The target is the DUF2963 domain-containing protein of Candidatus Phytoplasma solani, a bacterium that infects plants. The binder is a 66-residue miniprotein. All structures here are modelled, and every verdict on binding rests on a computed prediction for the interface; nothing has been measured.

Target sequence: MVRPLKTINNQRRIKKMQKAKEYQTINYQSDGKTINFIEEFDPSTDKPVKTTFYQSDGTTVDYISEFDPSTRKIVKVTNFQQDGTTVDSISDFDPSTGKKVKTINYRSDGTIIDIFNF

Starting design: DDEERRQFRHHRDDIIAVVRNYLAERGEPGFPALRSAASVVRVVASLPESVRRGVEPAFEYFRRRQ

This is the structural model for those sequences.
Amino acid sequence: MVRPLKTINNQRRIKKMQKAKEYQTINYQSDGKTINFIEEFDPSTDKPVKTTFYQSDGTTVDYISEFDPSTRKIVKVTNFQQDGTTVDSISDFDPSTGKKVKTINYRSDGTIIDIFNF
Amino acid sequence: DDEERRQFRHHRDDIIAVVRNYLAERGEPGFPALRSAASVVRVVASLPESVRRGVEPAFEYFRRRQ
Repeated sequence: MVRPLKTINNQRRIKKMQKAKEYQTINYQSDGKTINFIEEFDPSTDKPVKTTFYQSDGTTVDYISEFDPSTRKIVKVTNFQQDGTTVDSISDFDPSTGKKVKTINYRSDGTIIDIFNF
Repeated sequence: DDEERRQFRHHRDDIIAVVRNYLAERGEPGFPALRSAASVVRVVASLPESVRRGVEPAFEYFRRRQ
């Protein structure tokens, strides 16, 4: 049995390793141990697609920024409440101008407090 | 307190967008999380004037609170 599957499996294993290497970097705070942020990259372009910033403890999420896949500019910031899991606000940005165009503020129960369009 | 948190995040979102796009295009690795007004001021003050102008109202907010 000649296995194109063997060659394909090696390529899939290499891609899994790239995904398990996660196309990401971990940045540490000044102590060199506490996580500052984790940045994820598009494997085809090596550009950032998502950055997760942590609170000073290095484990509780503060906010997440997301990048537009075509323009590669920031398009979304999600801020979390102190617990690092409950959404506090979401801001959307125009990738061509870099300006905020919308913010939704949330209560801790997930309902909307207000919506601002800019 | 909740209002203070929202105001901080409101202005920080504007800073994040401009600064992150600038640093990401340059491949700069040392972007701080912008946890405090002082950290925002240090980061923004280190940037070219053209970038600072893009966030002047938000930068002013943090300058007053550092």

The starting design lays its first helix, and the loop after it, across the target's strands. On the helix, Arg5, Arg9, Arg12 and Arg20 form salt bridges with the target acids Asp88, Asp62 and Glu39, while Asp14 pairs with target Lys100. Asp13 hydrogen-bonds to target Asn79 and Ser91. Ile16 and Ala17 pack against target Tyr63, Val77 and Phe93. In the loop, Phe31 packs on target Phe53, and Arg35 reaches target Asn36 and Tyr54.

Each design below is compared with the template, the best design so far.

### Design 1

Should Arg9Asn + Asp13Leu + Leu34Tyr be made, recognition of the target is predicted to deteriorate sharply. The template stays. On helix 1, Arg9 bridges target Asp62 and Asp88; Asn9 keeps only a hydrogen bond to Asp88. Asp13 gives up its hydrogen bonds to target Asn79 and Ser91, and Leu13 packs on Val77 and Phe93 instead. Loop residue 34 grazes target Tyr63 either way. A likely reason is the loss of charge pairing and polar contacts together.

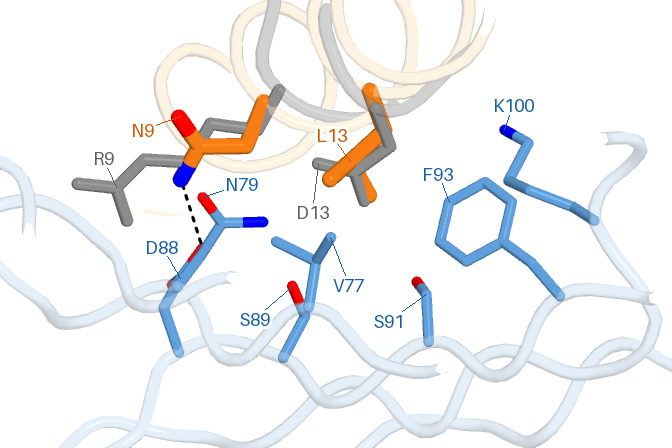
Close-up of Arg9Asn and Asp13Leu near target Asn79, Asp88, Ser91 and Phe93, with the old side chain gray, the new one orange and the target's residues blue. In every panel, a dashed line is a polar contact in that particular model; the text counts only contacts that most of the models share.

### Design 2

The His10Asn + Ile16Thr + Arg53Glu variant has been scored against the template. Its predicted binding is judged far worse, so nothing is carried forward. On helix 1, His10 packs on target Phe118 and hydrogen-bonds to Lys100; Asn10 retains only the backbone hydrogen bond to Lys100. Ile16 packs on target Tyr63 and Val77, where Thr16 makes only slight contact. Residue 53, on helix 3, has no steady contact before or after. The smaller, more polar Thr16 probably suits this greasy patch less well.

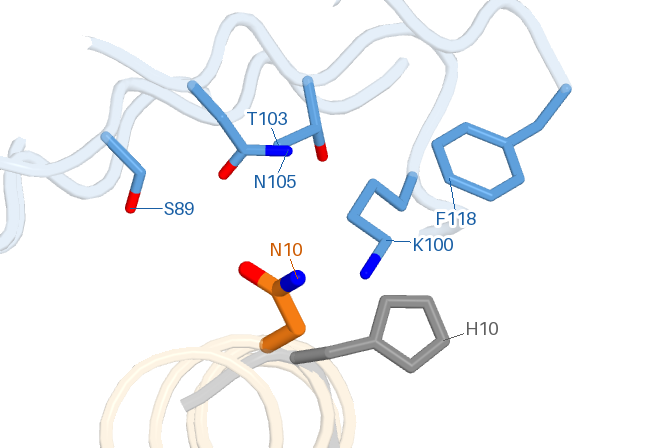
Close-up of His10Asn near target Lys100, Asn105 and Phe118.

### Design 3

As a result of Arg9Gln + Ala17Tyr + Arg35Tyr, predicted affinity toward the target is lost by a wide margin. The template stays. Gln9 still hydrogen-bonds to the backbone of target Phe80 but has no salt bridge to Asp62 or Asp88, although the binder's Arg6 now reaches Asp88. Tyr17 adds packing on target Ile74 and Gly98. In the loop, Tyr35 keeps target Asn36, Gln55 and Ser56 and gains Gln29, but drops the backbone of Tyr54. The extra contacts don't account for so large a loss; the missing charge at position 9 may contribute.

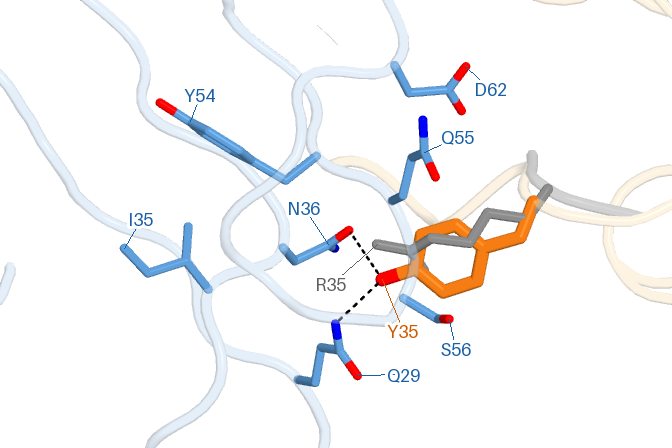
Close-up of Arg35Tyr near target Gln29, Asn36, Tyr54 and Gln55.

### Design 4

The predicted consequence of Arg6Ala + Arg12Leu + Arg35Phe for complex formation with the target is a large loss. The template stays. Arg12, on helix 1, bridges target Asp62, packs on Tyr63 and hydrogen-bonds to Asn79. Arg35 hydrogen-bonds to target Asn36 and the backbone of Tyr54, while Arg6 only grazes Ile113. The model finds no reliable placement for the variant, so its new contacts can't be read. Leu12 and Phe35 cannot replace the charge and hydrogen bonds of arginine, which may be part of the problem.

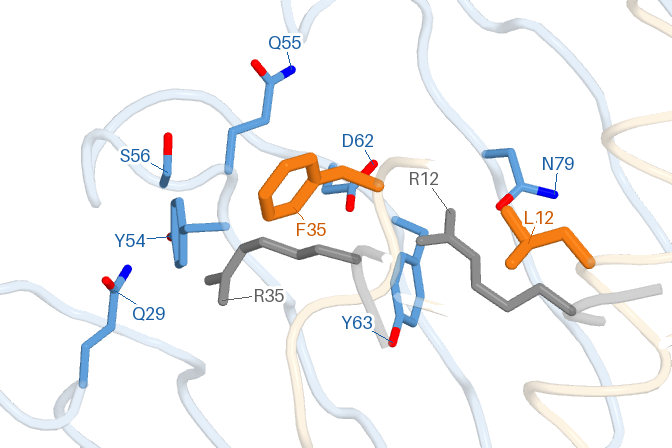
Close-up of Arg12Leu and Arg35Phe near target Tyr54, Asp62, Tyr63 and Asn79.

### Design 5

Should Arg12Gln + Asp13Asn + Arg35Pro be made, recognition of the target is expected to deteriorate greatly. The template stays. Gln12 and Pro35 have no steady contact with the target, where both arginines had several. Asn13 keeps the hydrogen bond to target Asn79 but not the one to Ser91. The whole binder also shifts, so the loss can't be pinned on one residue.

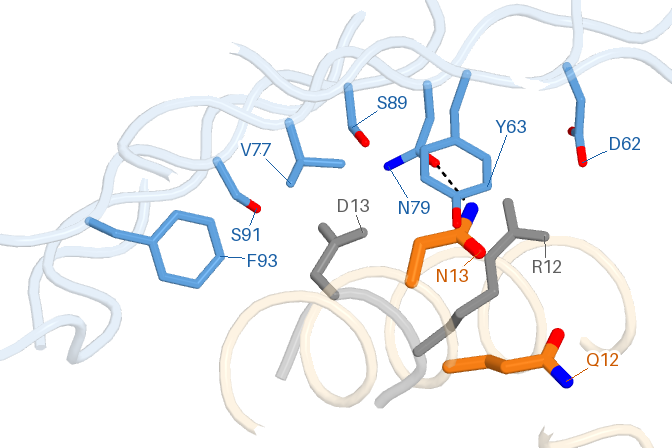
Close-up of Arg12Gln and Asp13Asn near target Asp62, Tyr63, Asn79 and Ser91.

### Design 6

The Arg9Asp + His10Tyr + Asp13Leu variant has been scored against the template. Its predicted binding is judged far worse, and the template stands. The variant has no dependable modelled pose, so only the old contacts are informative: Arg9 with target Asp62 and Asp88, His10 with Lys100 and Phe118, Asp13 with Asn79 and Ser91. Asp9 would bring negative charge toward two target acids, a plausible source of repulsion.

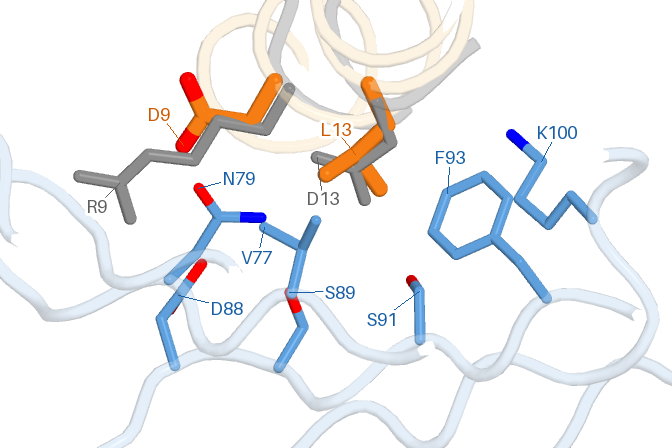
Close-up of Arg9Asp and Asp13Leu near target Asn79, Asp88, Ser91 and Lys100.

### Design 7

As a result of Arg9Leu + Arg12Ile + Arg35Glu, predicted affinity toward the target is lost, again heavily. The template stays. These substitutions remove the arginines that serve target Asp62 and Asp88 from the helix, and the one that holds Asn36 and Tyr54 from the loop. No trustworthy pose results. Leu9 and Ile12 carry no charge to pair with the target's acids, which probably hurts.

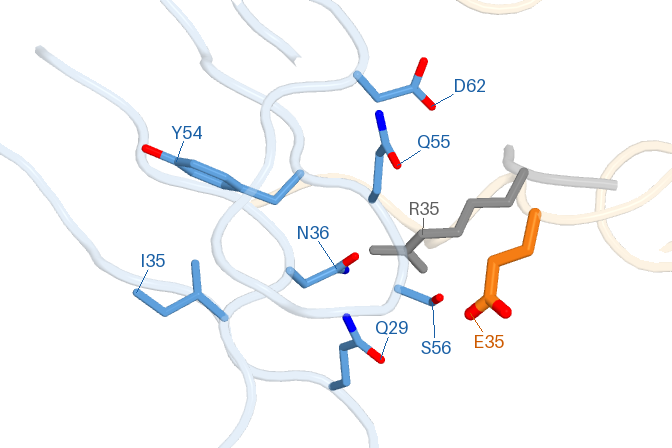
Close-up of Arg35Glu, with the variant laid onto the earlier design's pose, near target Asn36, Tyr54, Gln55 and Ser56.

### Design 8

The predicted consequence of Asp13Ser + Arg20Lys + Leu34Ile for complex formation with the target is a large loss. The template stays. Arg20, near the end of helix 1, bridges target Glu39, hydrogen-bonds to Thr51 and packs on Phe67 and Ile74. Lys20 keeps the positive charge, and Leu34Ile is a mild change at a lightly used position. Ser13 loses the negative charge of Asp13. With no settled pose, the contacts don't show which substitution matters.

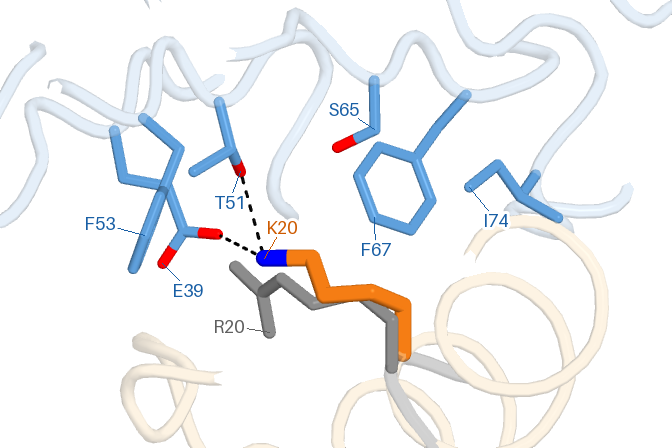
Close-up of Arg20Lys near target Glu39, Thr51, Phe67 and Ile74.

### Design 9

Should Leu23Tyr + Phe31Arg + Ser36Thr be made, recognition of the target is predicted to improve. All three substitutions enter the template. Residues 23 and 36 have no steady target contact before or after. In the loop, Phe31 packs on target Phe53 and makes a backbone hydrogen bond to Asn36; Arg31 trades these for a salt bridge with target Glu39. That opposite-charge pairing may explain the gain, though the three changes aren't separated.

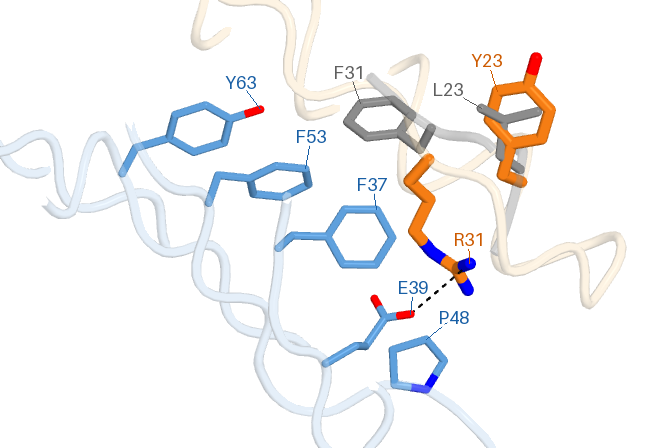
Close-up of Leu23Tyr and Phe31Arg near target Phe37, Glu39 and Phe53.

### Design 10

The Arg12Ile + Ile16Thr + Arg31Phe variant has been scored against the template. Its predicted binding is judged far worse, so the template keeps Arg12, Ile16 and Arg31. Arg12 had bridged target Asp62, Ile16 had packed on Tyr63 and Val77, and Arg31 had bridged Glu39. The variant has no well-defined pose. Losing two positive charges that face target acids is one likely cause.

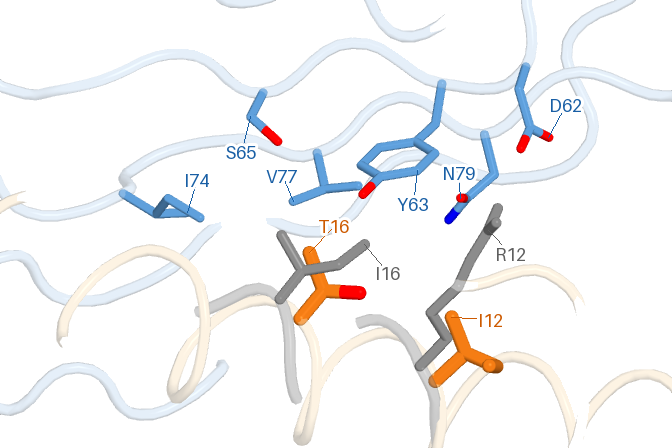
Close-up of Arg12Ile and Ile16Thr near target Asp62, Tyr63, Val77 and Asn79.

### Design 11

As a result of Arg5Gln + Arg9Pro + Leu34Ile, predicted affinity toward the target is lost by a large margin. The template stays. Gln5 no longer contacts target Asp88, and Pro9 only brushes Ser89, so both arginine links to Asp88 are gone. Ile34 still touches Tyr63 lightly. Farther along, Arg20 loses target Glu39. Proline is also a poor fit within a helix, which may add to the damage.

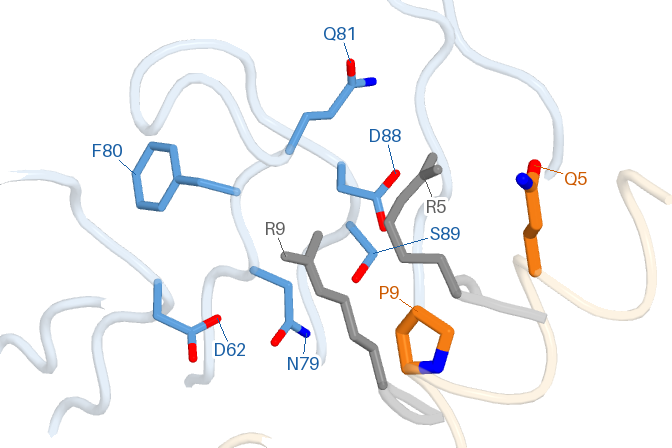
Close-up of Arg5Gln and Arg9Pro near target Asp62, Phe80, Asp88 and Ser89.

### Design 12

The predicted consequence of Arg20Glu + Asn21Thr + Leu34Met for complex formation with the target is essentially nil. The template stays. Glu20 places like charge close to target Glu39 and keeps only the packing on Phe53. Thr21 loses its hold on target Lys73 and the backbone of Ile74, and Met34 grazes Tyr63 as Leu34 did. Arg31 still bridges Glu39, which may cushion the change at position 20.

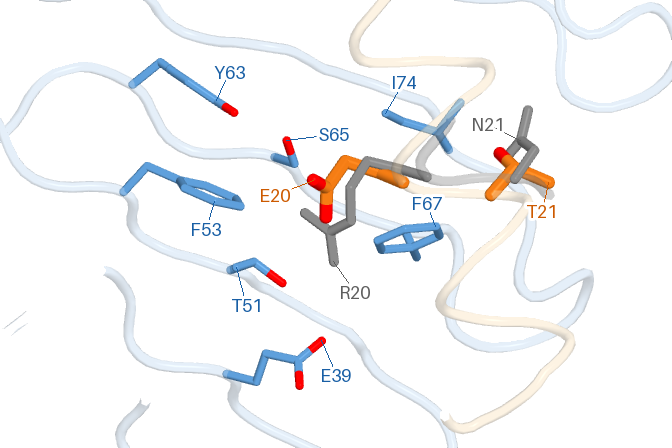
Close-up of Arg20Glu and Asn21Thr near target Glu39, Phe53, Phe67 and Ile74.

### Design 13

Should Arg5His + Pro29Met + Arg35Gln be made, recognition of the target is predicted to deteriorate severely. The template stays. His5 loses target Asp88, and Met29 loses the light touch Pro29 had on Phe37 and Glu39. Gln35 keeps its hydrogen bond to the backbone of Tyr54 but gives up Asn36, Gln55 and Ser56. The shorter glutamine probably covers less of this surface.

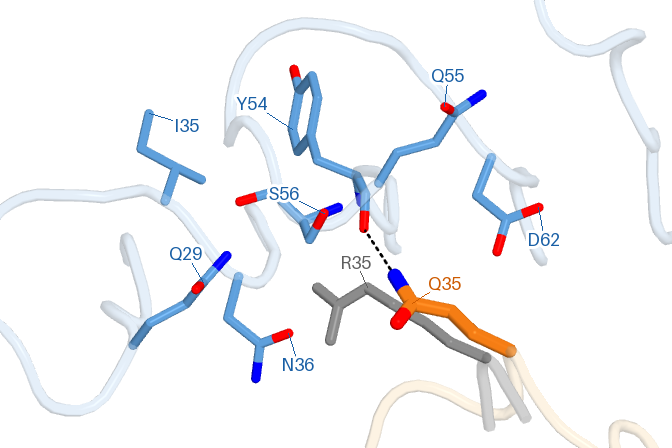
Close-up of Arg35Gln near target Asn36, Tyr54, Gln55 and Ser56.

### Design 14

The Arg12Asn + Asp13Leu + Ala33His variant has been scored against the template. Its predicted binding is judged far worse, and the template is unchanged. Asn12 has no steady contact where Arg12 bridged target Asp62. Leu13 packs on Val77, Ser91, Phe93 and Lys100 but makes no hydrogen bonds. In the loop, His33 gains packing on target Asp62 and a hydrogen bond to the backbone of Tyr54. Those gains apparently don't offset the lost polar contacts on the helix.

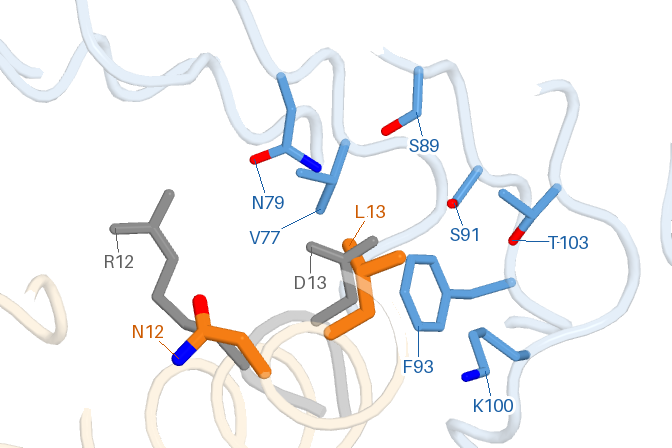
Close-up of Arg12Asn and Asp13Leu near target Asn79, Ser91, Phe93 and Lys100.

### Design 15

As a result of Arg5Gln + Arg20Leu + Ala24Val, predicted affinity toward the target is gained. All three substitutions enter the template. Gln5 gives up target Asp88, which Arg9 still bridges. Leu20 drops its polar links to Glu39, Thr51 and Ser65 but stays packed on Phe53, Phe67 and Ile74. One helical turn on, Val24 packs on target Pro48 and Phe67, which Ala24 hardly reached. Greasier side chains plausibly suit this patch, though the contributions aren't separated.

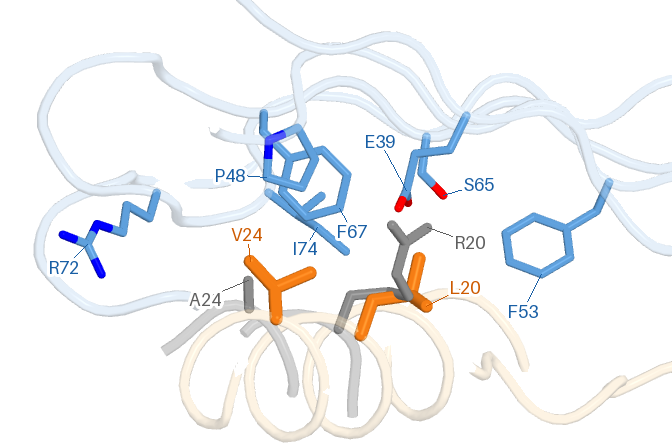
Close-up of Arg20Leu and Ala24Val near target Pro48, Phe53, Phe67 and Ile74.

### Design 16

The predicted consequence of Leu20Glu + Gly30Asn + Arg31Phe for complex formation with the target is no clear difference. The template stays. Glu20 keeps Phe53 and Phe67, loses Ile74 and gains a hydrogen bond to target Ser65. Asn30 adds one to target Asn27. Phe31 gives up Glu39 but still packs on Phe37 and Phe53, so aromatic packing may partly stand in for the lost charge pair.

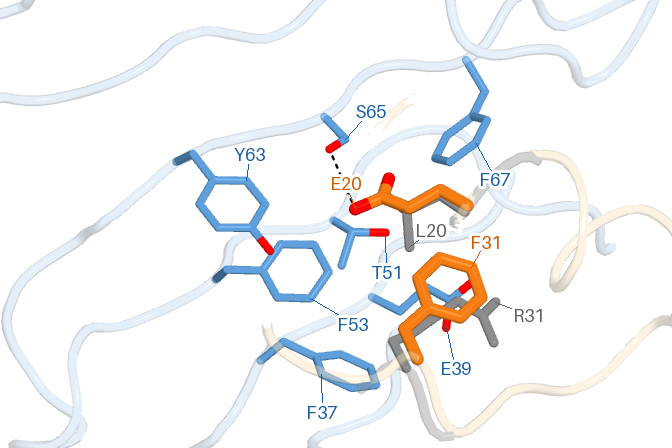
Close-up of Leu20Glu and Arg31Phe near target Phe37, Glu39, Phe53 and Ser65.

### Design 17

Should Asp14Arg + Val24Ala + Pro29Asp be made, recognition of the target is predicted to deteriorate. The template stays. Arg14 puts positive charge beside target Lys100, a likely source of repulsion. Ala24 loses the packing on Pro48 and Phe67, and residue 29 only skims Phe37 in both versions.

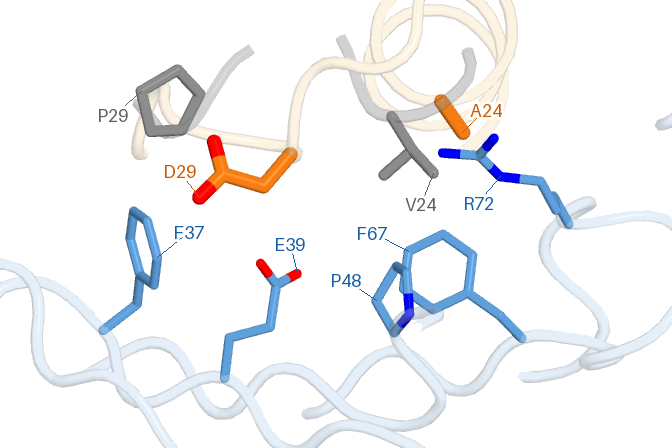
Close-up of Val24Ala and Pro29Asp near target Phe37, Pro48 and Phe67.

### Design 18

The Arg9Ser + Asp14Glu + Arg31His variant has been scored against the template. Its predicted binding is judged worse, so the template stays. Ser9 loses the salt bridge to target Asp88 and the hydrogen bond to the backbone of Phe80. Glu14 keeps its charge and a light touch on Lys100. His31 still packs on Phe53 but no longer reaches Glu39. Weaker charge pairing at positions 9 and 31 is the likely reason.

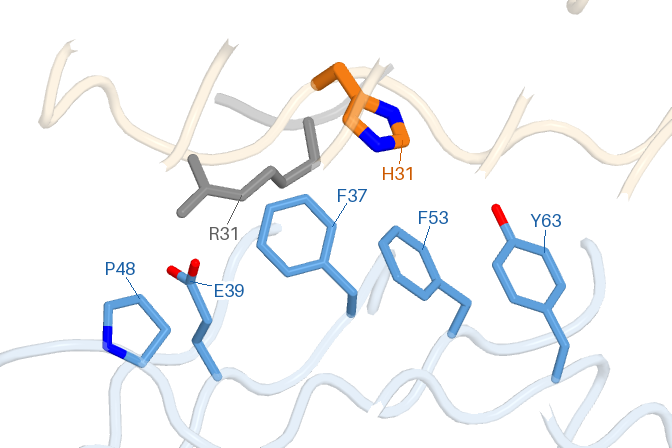
Close-up of Arg31His near target Phe37, Glu39 and Phe53.

### Design 19

As a result of Arg9Pro + Ala33Glu + Leu34Gln, predicted affinity toward the target is lost. The template stays. Pro9 merely skims target Asn79, Asp88 and Ser89, without the salt bridge Arg9 makes. Asp13 also loses its salt bridge to Lys100. Residues 33 and 34 touch the target lightly throughout, so the change at position 9 is the more likely cause.

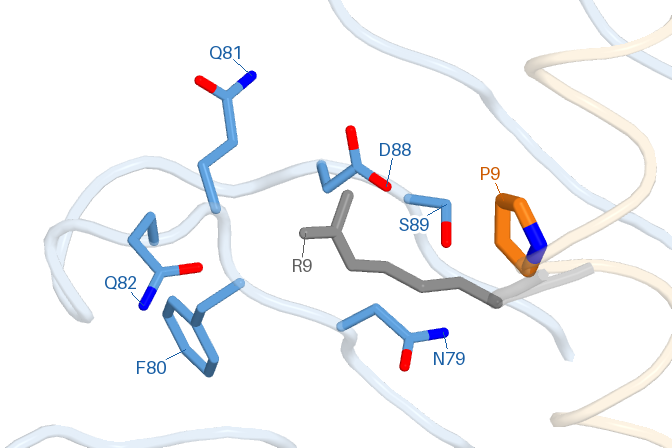
Close-up of Arg9Pro near target Asn79, Phe80, Asp88 and Ser89.

### The best design

Design 15 is the best of the series, and its predicted binding is far better than that of the starting design. It carries Arg5Gln, Arg20Leu, Leu23Tyr, Ala24Val, Phe31Arg and Ser36Thr.

Final design: DDEEQRQFRHHRDDIIAVVLNYYVERGEPGRPALRTAASVVRVVASLPESVRRGVEPAFEYFRRRQ

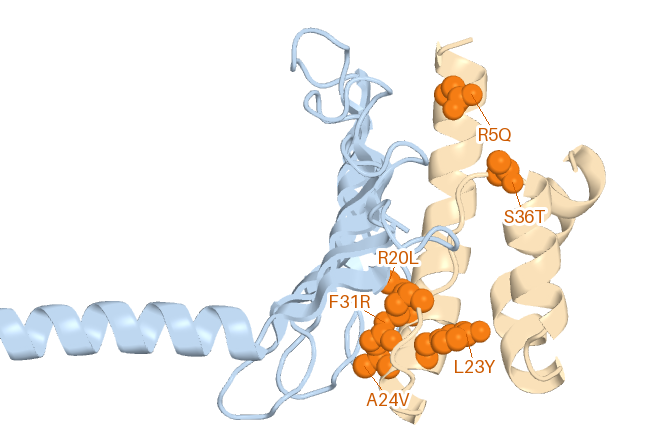
The whole final complex, with the target pale blue, the binder pale orange and the side chains that differ from the start shown as orange spheres.

### What this target wants from a binder

The predictions favor a helix that brings positive charge to the target's acids. Arg9 faces Asp88, and Arg12 faces Asp62; every design that replaces either one scores worse, though always alongside other substitutions. Arg5 is more dispensable, since the best design does without it.

Asp13 seems best kept for its links to target Asn79, Ser91 and Lys100: Leu, Asn and Ser all appear in much weaker designs. Positive charge at position 14, near Lys100, is best avoided. Ile16 looks right for the patch of Tyr63 and Val77, and both designs with Thr there fare badly.

Toward the end of the helix, the target offers Pro48, Phe53, Phe67 and Ile74. Val24 and Leu20 suit this surface, but position 20 is forgiving, as Glu appears there in two designs that hold level.

In the loop, Arg35 is worth keeping for Asn36 and Tyr54; Tyr, Phe, Pro, Glu and Gln all come with large predicted losses. Arg31 can pair with Glu39, yet Phe31 also appears in a design that holds level, so its value is less certain. None of these positions was tested alone, so single substitutions would be the clearest next check.